Antibody substitutions at the interface with a phage protein

A loop tryptophan, contacted by both antibody chains, was the most distinctive residue of the site on the target, an alphaproteobacterial phage protein of the N4 Gp49/phage Sf6 gene 66 family. All structures and binding outcomes were computed predictions, not measurements.

Target sequence: MDSLKLGDAAAAAVSKTDNRVTLDSMIAKVEATEYLWPDVMPHMTICVIRLKNGFSLVGKSAPADPENFDLDLGQKFAFEDAVRQMWPLEGYALRERMAGEA

Starting antibody Fv, numbered sequentially along each chain: VH: EVQLVESGGGLVQPGRSLRLSCTASGFTFSLSWMSWVRQAPGKGLEWVAEIKEKSKDYHTEYAESVKGRFTISRDDSKSIVYLQMNSLRTEDTALYYCTRDIVMLRVRTGLYFIMLTVWGKGTTVTVSS VL: DIQMTQSPSSVSASVGDRVTITCRASQSISKALNWYQQKPGKAPKLLIYAASNLNSGVPSRFSGSGSGTDFTLTISSLQPEDFASYFCQQSYSSVLTFGGGTKVEME

This is the structural model for those sequences.
Amino acid sequence: MDSLKLGDAAAAAVSKTDNRVTLDSMIAKVEATEYLWPDVMPHMTICVIRLKNGFSLVGKSAPADPENFDLDLGQKFAFEDAVRQMWPLEGYALRERMAGEA
Amino acid sequence: EVQLVESGGGLVQPGRSLRLSCTASGFTFSLSWMSWVRQAPGKGLEWVAEIKEKSKDYHTEYAESVKGRFTISRDDSKSIVYLQMNSLRTEDTALYYCTRDIVMLRVRTGLYFIMLTVWGKGTTVTVSS
Amino acid sequence: DIQMTQSPSSVSASVGDRVTITCRASQSISKALNWYQQKPGKAPKLLIYAASNLNSGVPSRFSGSGSGTDFTLTISSLQPEDFASYFCQQSYSSVLTFGGGTKVEME
């Protein structure tokens, strides 16, 4: 399940202005990714993202039962966990821009 | 759903050129490494080429057997990977697969560990007089 | 380029048999080795990664071992769906190479 896409679609459906942070806008700001497995938790995927402005975030994903580990989903979920952390930061930045224009 | 769809295969004469395309969907293509792998009829797998994403300067790698004749490239705006195949030989006859690679940094060495986890169904290239 | 020598090239076996496939690298590759299964007419499927880790959905009768230059894939009790070709692939260098493959076929 891509919970970020569902949340973004729900926000789009009720929006009355263009003043919102979209999932596409956040992904577009991601410049680089790195993925790794920590030795102590080999079924945990860590994703480091670097944004175009130089800021960085770390996401992680691990199943509760290691037998449910999947390489592709681990990468997808760790990336989404990192991108989810952008939402409140981008929302704050948008409010700062709007306040400056008023 | 993650999907890779190859196209552009066909019958060509030796010495001619052909361009393969791989259309990707269901993932953030612009942040992914992509490869081409081929398989001659009744034979094994041969990795052909890889292209990295923009933060690695779109760096490419080639198998020795195709170096100088094949060029891998990508168009991130269309989510397409290309394989330009020049100076084709009969031994280039194969089913050509596109792959989306899972890439893990090996922190202690700075090298990457690559797993080919998503494969298309392939497109057939036949090089024959 | 790192050469991968896979043996045997084929094996005839019956359901219930133990099947062992080996892969030898031309230089040490640590544990940077993957195993793929390919059924006729299908794209390959990642079976084992980093020498010994089972990919999701892979039955526990499959196991991988080895480090350095010598690697082994073992099927402890062959099942009808295991008749397929198997390939090792090194990911130690930036140039990826596969072994020549092993076809496991019904006796």

That tryptophan, Trp37, followed a target strand running through Glu34, Tyr35 and Leu36, against which heavy-chain CDR-H3 lay. The starting design served as the first lead, and each variant was made from the current lead.

The first variant put leucine in place of heavy-chain Met104, which touched target Tyr35, Leu36 and Trp37, and threonine in place of light-chain Ser56, which hydrogen-bonded to target Asp70. Set against the current lead, it was a weaker predicted binder. It could not be placed reliably on the target, and neither substitution could be singled out.

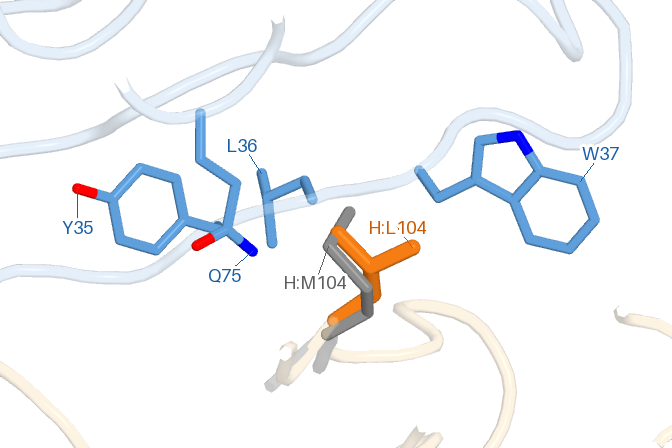
Leucine (orange) in place of heavy-chain Met104 (gray), with target Tyr35, Leu36 and Trp37 (blue). Here and below, any dashes link polar atoms that lie close in one sampled model; the text follows the consensus of the predictions, so the two can differ.

Arginine was tried in place of light-chain Tyr49, a framework residue resting against target Trp37 and Leu71. This was a predicted downgrade to binding. No dependable arrangement emerged, but a charged group plausibly suited these nonpolar neighbours poorly.

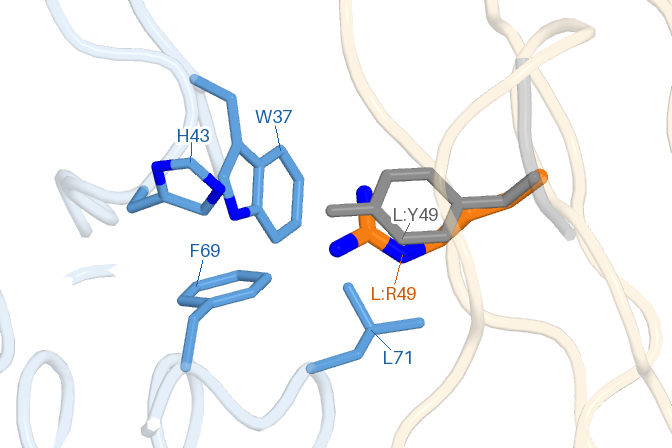
Arginine in place of light-chain Tyr49, with target Trp37, Phe69 and Leu71.

Methionine in place of light-chain Tyr49 offered the same two target residues a flexible, nonpolar side chain. Swapped into the current lead, it impaired predicted binding. Its placement was uncertain, but the result suggested that hydrophobicity alone could not replace tyrosine's flat ring and hydroxyl.

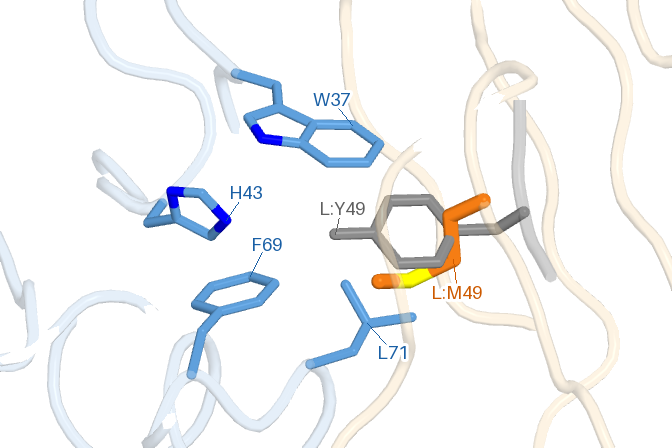
Methionine in place of light-chain Tyr49, with target Trp37, Phe69 and Leu71.

Leucine in place of heavy-chain Met104 returned with alanine in place of heavy-chain Val118, which grazed target Asp72. Introducing the pair decreased predicted affinity. Leu104 kept target Tyr35 and Trp37 but lost Leu36, and Ala118 made no lasting contact. Heavy-chain Met115 also lost Trp37, although heavy-chain Leu105 and light-chain Ala50 gained contacts with it. Branched leucine may have fitted less readily than methionine, but it was never tested alone.

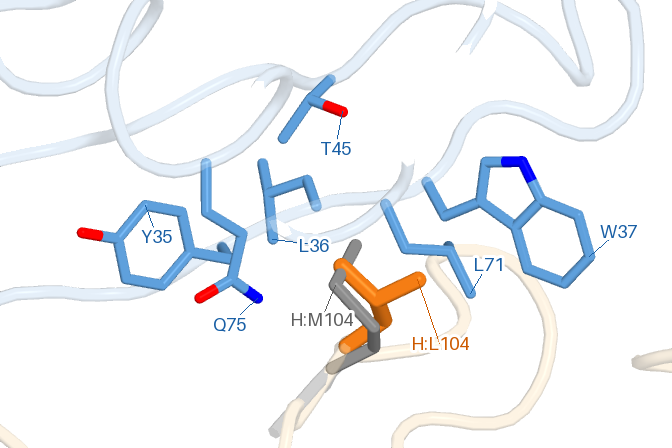
Leucine in place of heavy-chain Met104, with target Tyr35, Leu36 and Trp37.

Isoleucine in place of heavy-chain Phe113 and phenylalanine in place of light-chain Tyr49 altered two neighbours of target Trp37. Together they worsened modelled binding. The complex was poorly defined, so either the lost ring or the lost hydroxyl could have been responsible.

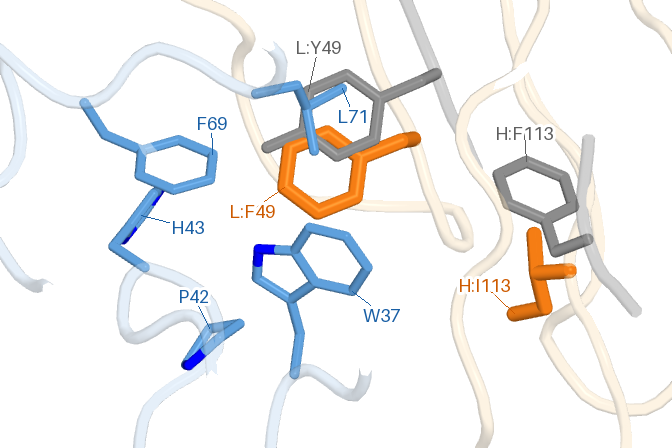
Phenylalanine in place of light-chain Tyr49 and isoleucine in place of heavy-chain Phe113, with target Trp37 and Leu71.

The next variant had lysine in place of heavy-chain Ser55, a CDR-H2 residue against target Ala32, and tyrosine in place of heavy-chain Thr117, which hydrogen-bonded to target Asp72. It was predicted to bind more weakly than the current lead. Its contacts could not be assigned, though either larger side chain might have crowded the interface.

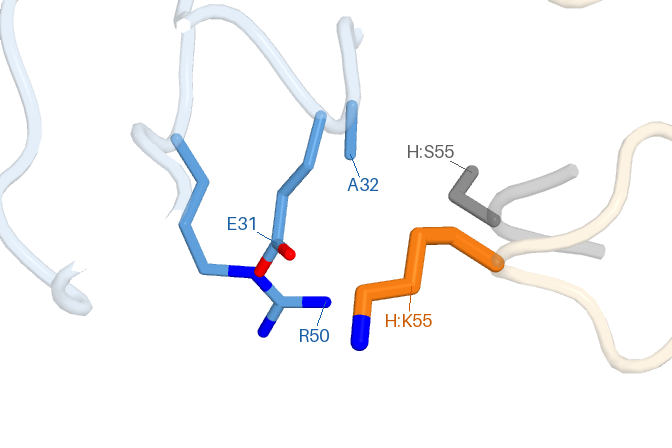
Lysine in place of heavy-chain Ser55, with target Glu31, Ala32 and Arg50.

Aspartate in place of light-chain Ser56 changed the CDR-L2 hydrogen-bond partner of target Asp70. It amounted to a large downgrade in predicted binding. No trustworthy geometry resulted, but repulsion between neighbouring carboxylates was a likely cause.

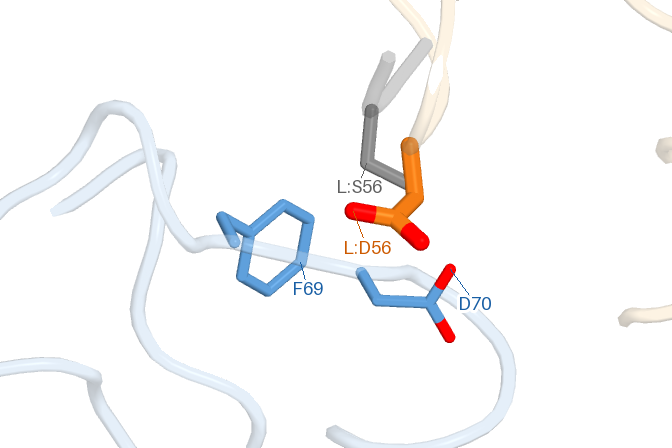
Aspartate in place of light-chain Ser56, with target Phe69 and Asp70.

Phenylalanine in place of heavy-chain Tyr112, which hydrogen-bonded to target Glu34, accompanied aspartate in place of heavy-chain Met115, which lay against target Trp37 and Leu71. The combination severely impaired computed binding and left the antibody's position unclear. Removing a hydrogen-bond donor and putting charge on a nonpolar patch could both have contributed.

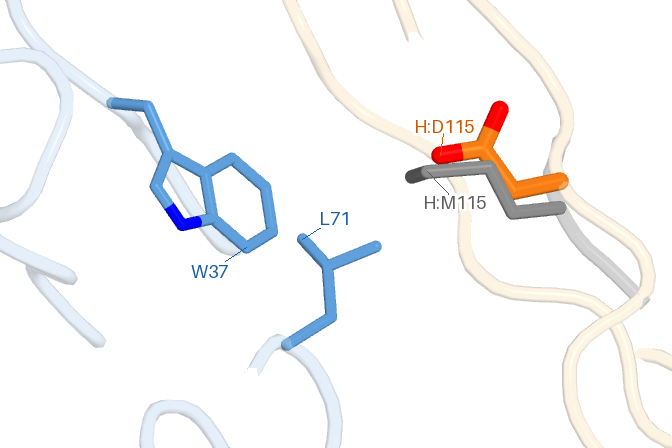
Aspartate in place of heavy-chain Met115, with target Trp37 and Leu71.

Isoleucine went in place of heavy-chain Leu105, which touched target Glu34 and shared a backbone hydrogen bond with Tyr35. This left predicted affinity about unchanged and was not kept. Ile105 bonded to the backbones of target Tyr35 and Trp37 and touched Leu36, while heavy-chain Tyr112 lost its bond to Glu34. Gains and losses apparently balanced.

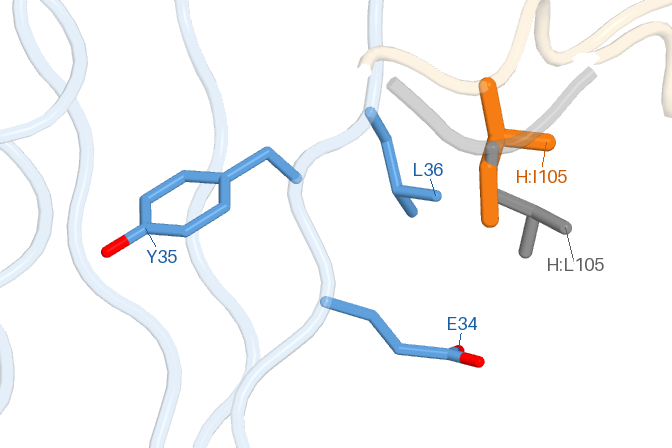
Isoleucine in place of heavy-chain Leu105, with target Glu34, Tyr35 and Leu36.

Tryptophan in place of heavy-chain Val118, near target Asp72, was paired with tyrosine in place of light-chain Ser56, the partner of target Asp70. The pair left modelled binding much as it was and was not carried forward. Trp118 hydrogen-bonded to Asp72 as heavy-chain Thr117 ceased to, while Tyr56 lay against target Asn68 and Asp70 without serine's hydrogen bond. Contacts seemed mostly to have been traded.

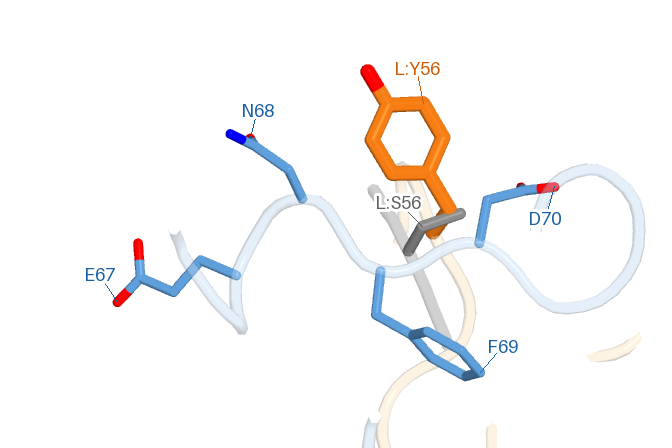
Tyrosine in place of light-chain Ser56, with target Asn68 and Asp70.

Glutamate in place of heavy-chain Phe113 and aspartate in place of light-chain Tyr49 exchanged two rings touching target Trp37 for acids. This variant was a weaker predicted binder than the current lead. It had no well-defined bound position, perhaps because carboxylates matched neither the indole ring nor the acidic site around it.

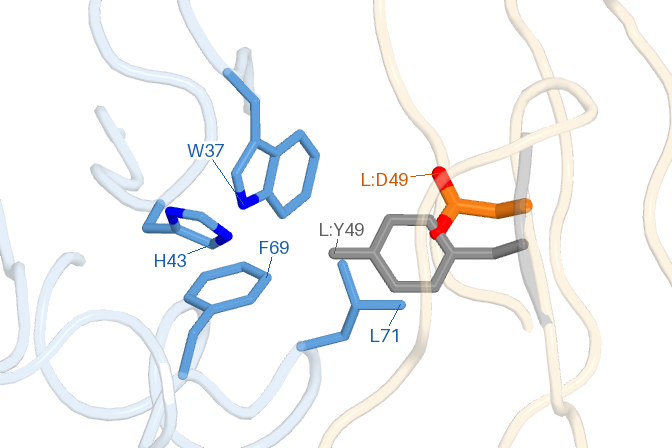
Aspartate in place of light-chain Tyr49, with target Trp37, Phe69 and Leu71.

Tyrosine was tested in place of heavy-chain Met115, which contacted target Trp37 and Leu71. The substitution was roughly neutral for predicted binding, and the current lead stayed. Tyr115 retained both contacts, suggesting that a ring could cover this patch about as well as methionine.

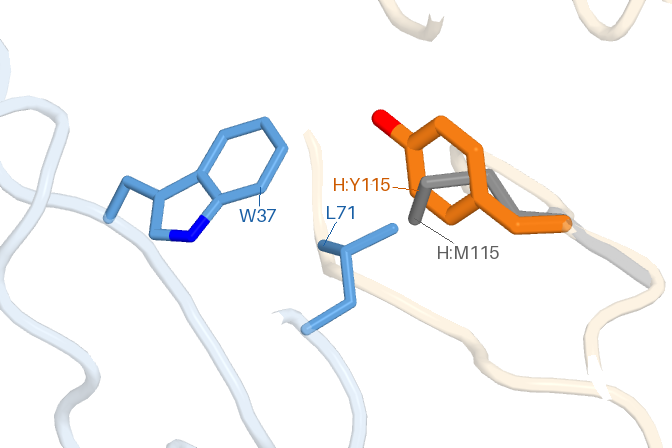
Tyrosine in place of heavy-chain Met115, with target Trp37 and Leu71.

Lysine in place of heavy-chain Ser55, beside target Ala32, was then tried alone. It sharply impaired predicted binding. No reliable complex was obtained, but there may have been too little room for a long, charged side chain. Why the earlier paired variant suffered less was unexplained.

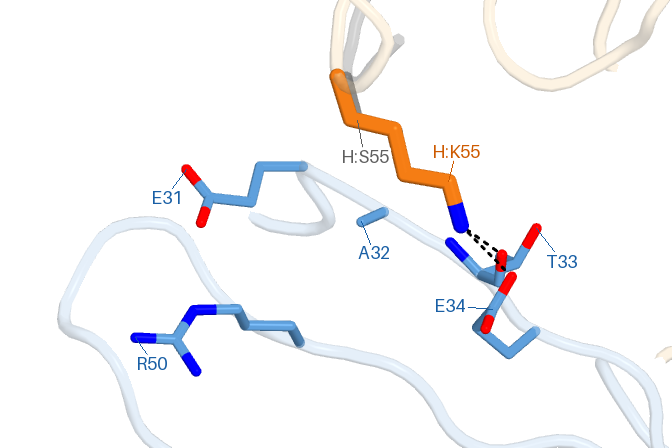
Lysine in place of heavy-chain Ser55, with target Ala32, Glu34 and Arg50.

Asparagine in place of heavy-chain Leu105, alongside target Glu34 and Tyr35, came with valine in place of light-chain Tyr49, against target Trp37 and Leu71. Introducing both greatly decreased predicted affinity. The new contacts were unresolved, although reduced nonpolar surface at either position could have mattered.

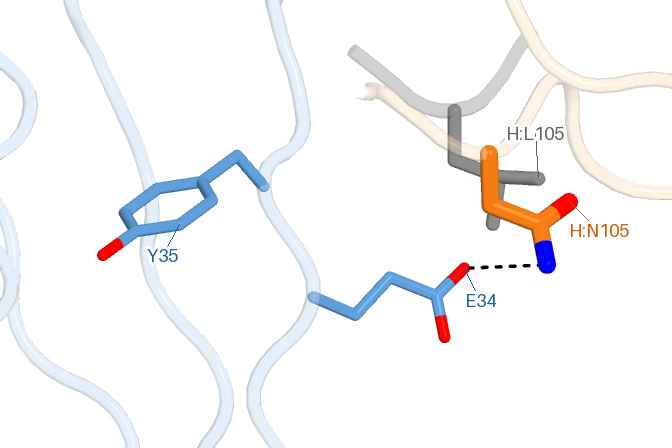
Asparagine in place of heavy-chain Leu105, with target Glu34 and Tyr35.

Isoleucine in place of heavy-chain Thr28, a CDR-H1 residue that brushed target Ile27 and Phe79, was combined with threonine in place of heavy-chain Val103, which lightly contacted target Tyr35 and Gln75. The pair improved modelled binding, and this variant became the current lead. Ile28 settled against Ile27 and Phe79, and Thr103 made a backbone hydrogen bond to Gln75, while heavy-chain Leu31 lost target Thr33. Fuller hydrophobic packing was a plausible reason, since the Gln75 bond had also appeared with valine in the neutral variants, but neither substitution was isolated.

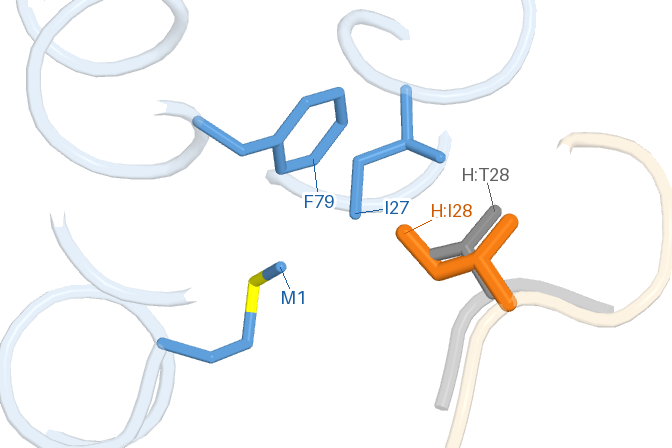
Isoleucine in place of heavy-chain Thr28, with target Ile27 and Phe79.

Arginine was put in place of heavy-chain Ser30, which had no consistent contact with the target. Set against the current lead, this variant was a stronger predicted binder and replaced it. Arg30 hydrogen-bonded to the backbone of target Ile27 and Val30, probably because its length reached carbonyl oxygens exposed at the end of a helix.

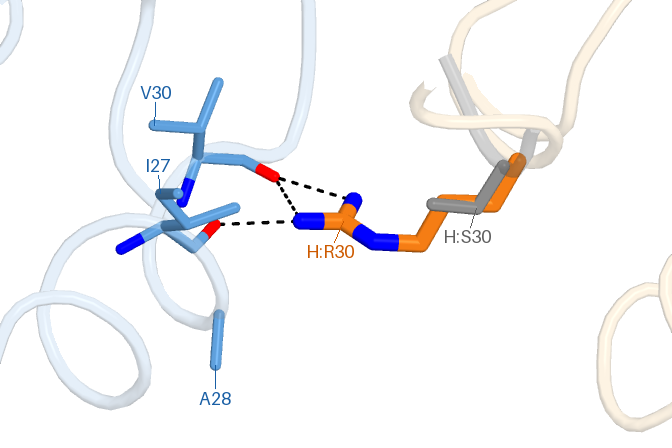
Arginine in place of heavy-chain Ser30, with target Ile27, Ala28 and Val30.

The best design overall thus carried heavy-chain Ile28, Arg30 and Thr103. It was predicted to bind far better than the start, with moderate confidence in the modelled interface.

Final sequence: VH: EVQLVESGGGLVQPGRSLRLSCTASGFIFRLSWMSWVRQAPGKGLEWVAEIKEKSKDYHTEYAESVKGRFTISRDDSKSIVYLQMNSLRTEDTALYYCTRDITMLRVRTGLYFIMLTVWGKGTTVTVSS VL: DIQMTQSPSSVSASVGDRVTITCRASQSISKALNWYQQKPGKAPKLLIYAASNLNSGVPSRFSGSGSGTDFTLTISSLQPEDFASYFCQQSYSSVLTFGGGTKVEME

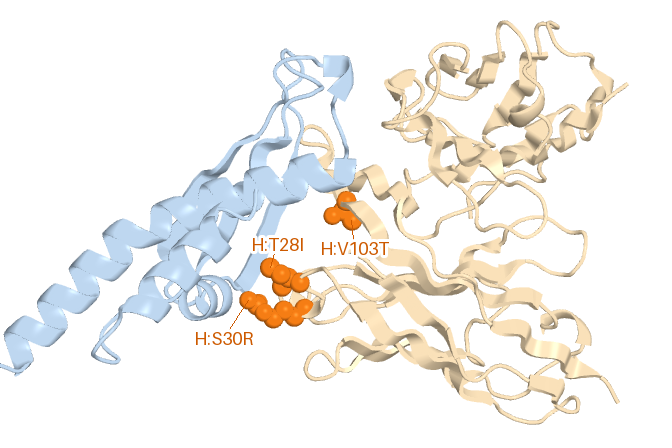
The final complex, with the target pale blue, the antibody pale orange and the side chains that differ from the start as orange spheres.

The predictions favored keeping target Trp37 surrounded by aromatic or methionine side chains: light-chain Tyr49 and heavy-chain Met104, Phe113 and Met115, with tyrosine tolerated at the last. Leucine or isoleucine at heavy-chain 105 supported backbone pairing with the target strand. The target's acids kept basic or hydroxyl partners, with heavy-chain Lys56 and Tyr112 at Glu34, Arg108 at Asp39, Arg100 and Thr117 at Asp72, and light-chain Ser56 at Asp70, although these basic residues were never varied.

Predicted gains came from positions that had made little contact. They favored a long hydrogen-bond donor at heavy-chain 30, and a nonpolar residue at heavy-chain 28 together with threonine at 103. The predictions disfavored replacing light-chain Tyr49, lysine at heavy-chain 55, an acid facing target Asp70 and, on the evidence of paired substitutions only, acids beside target Trp37.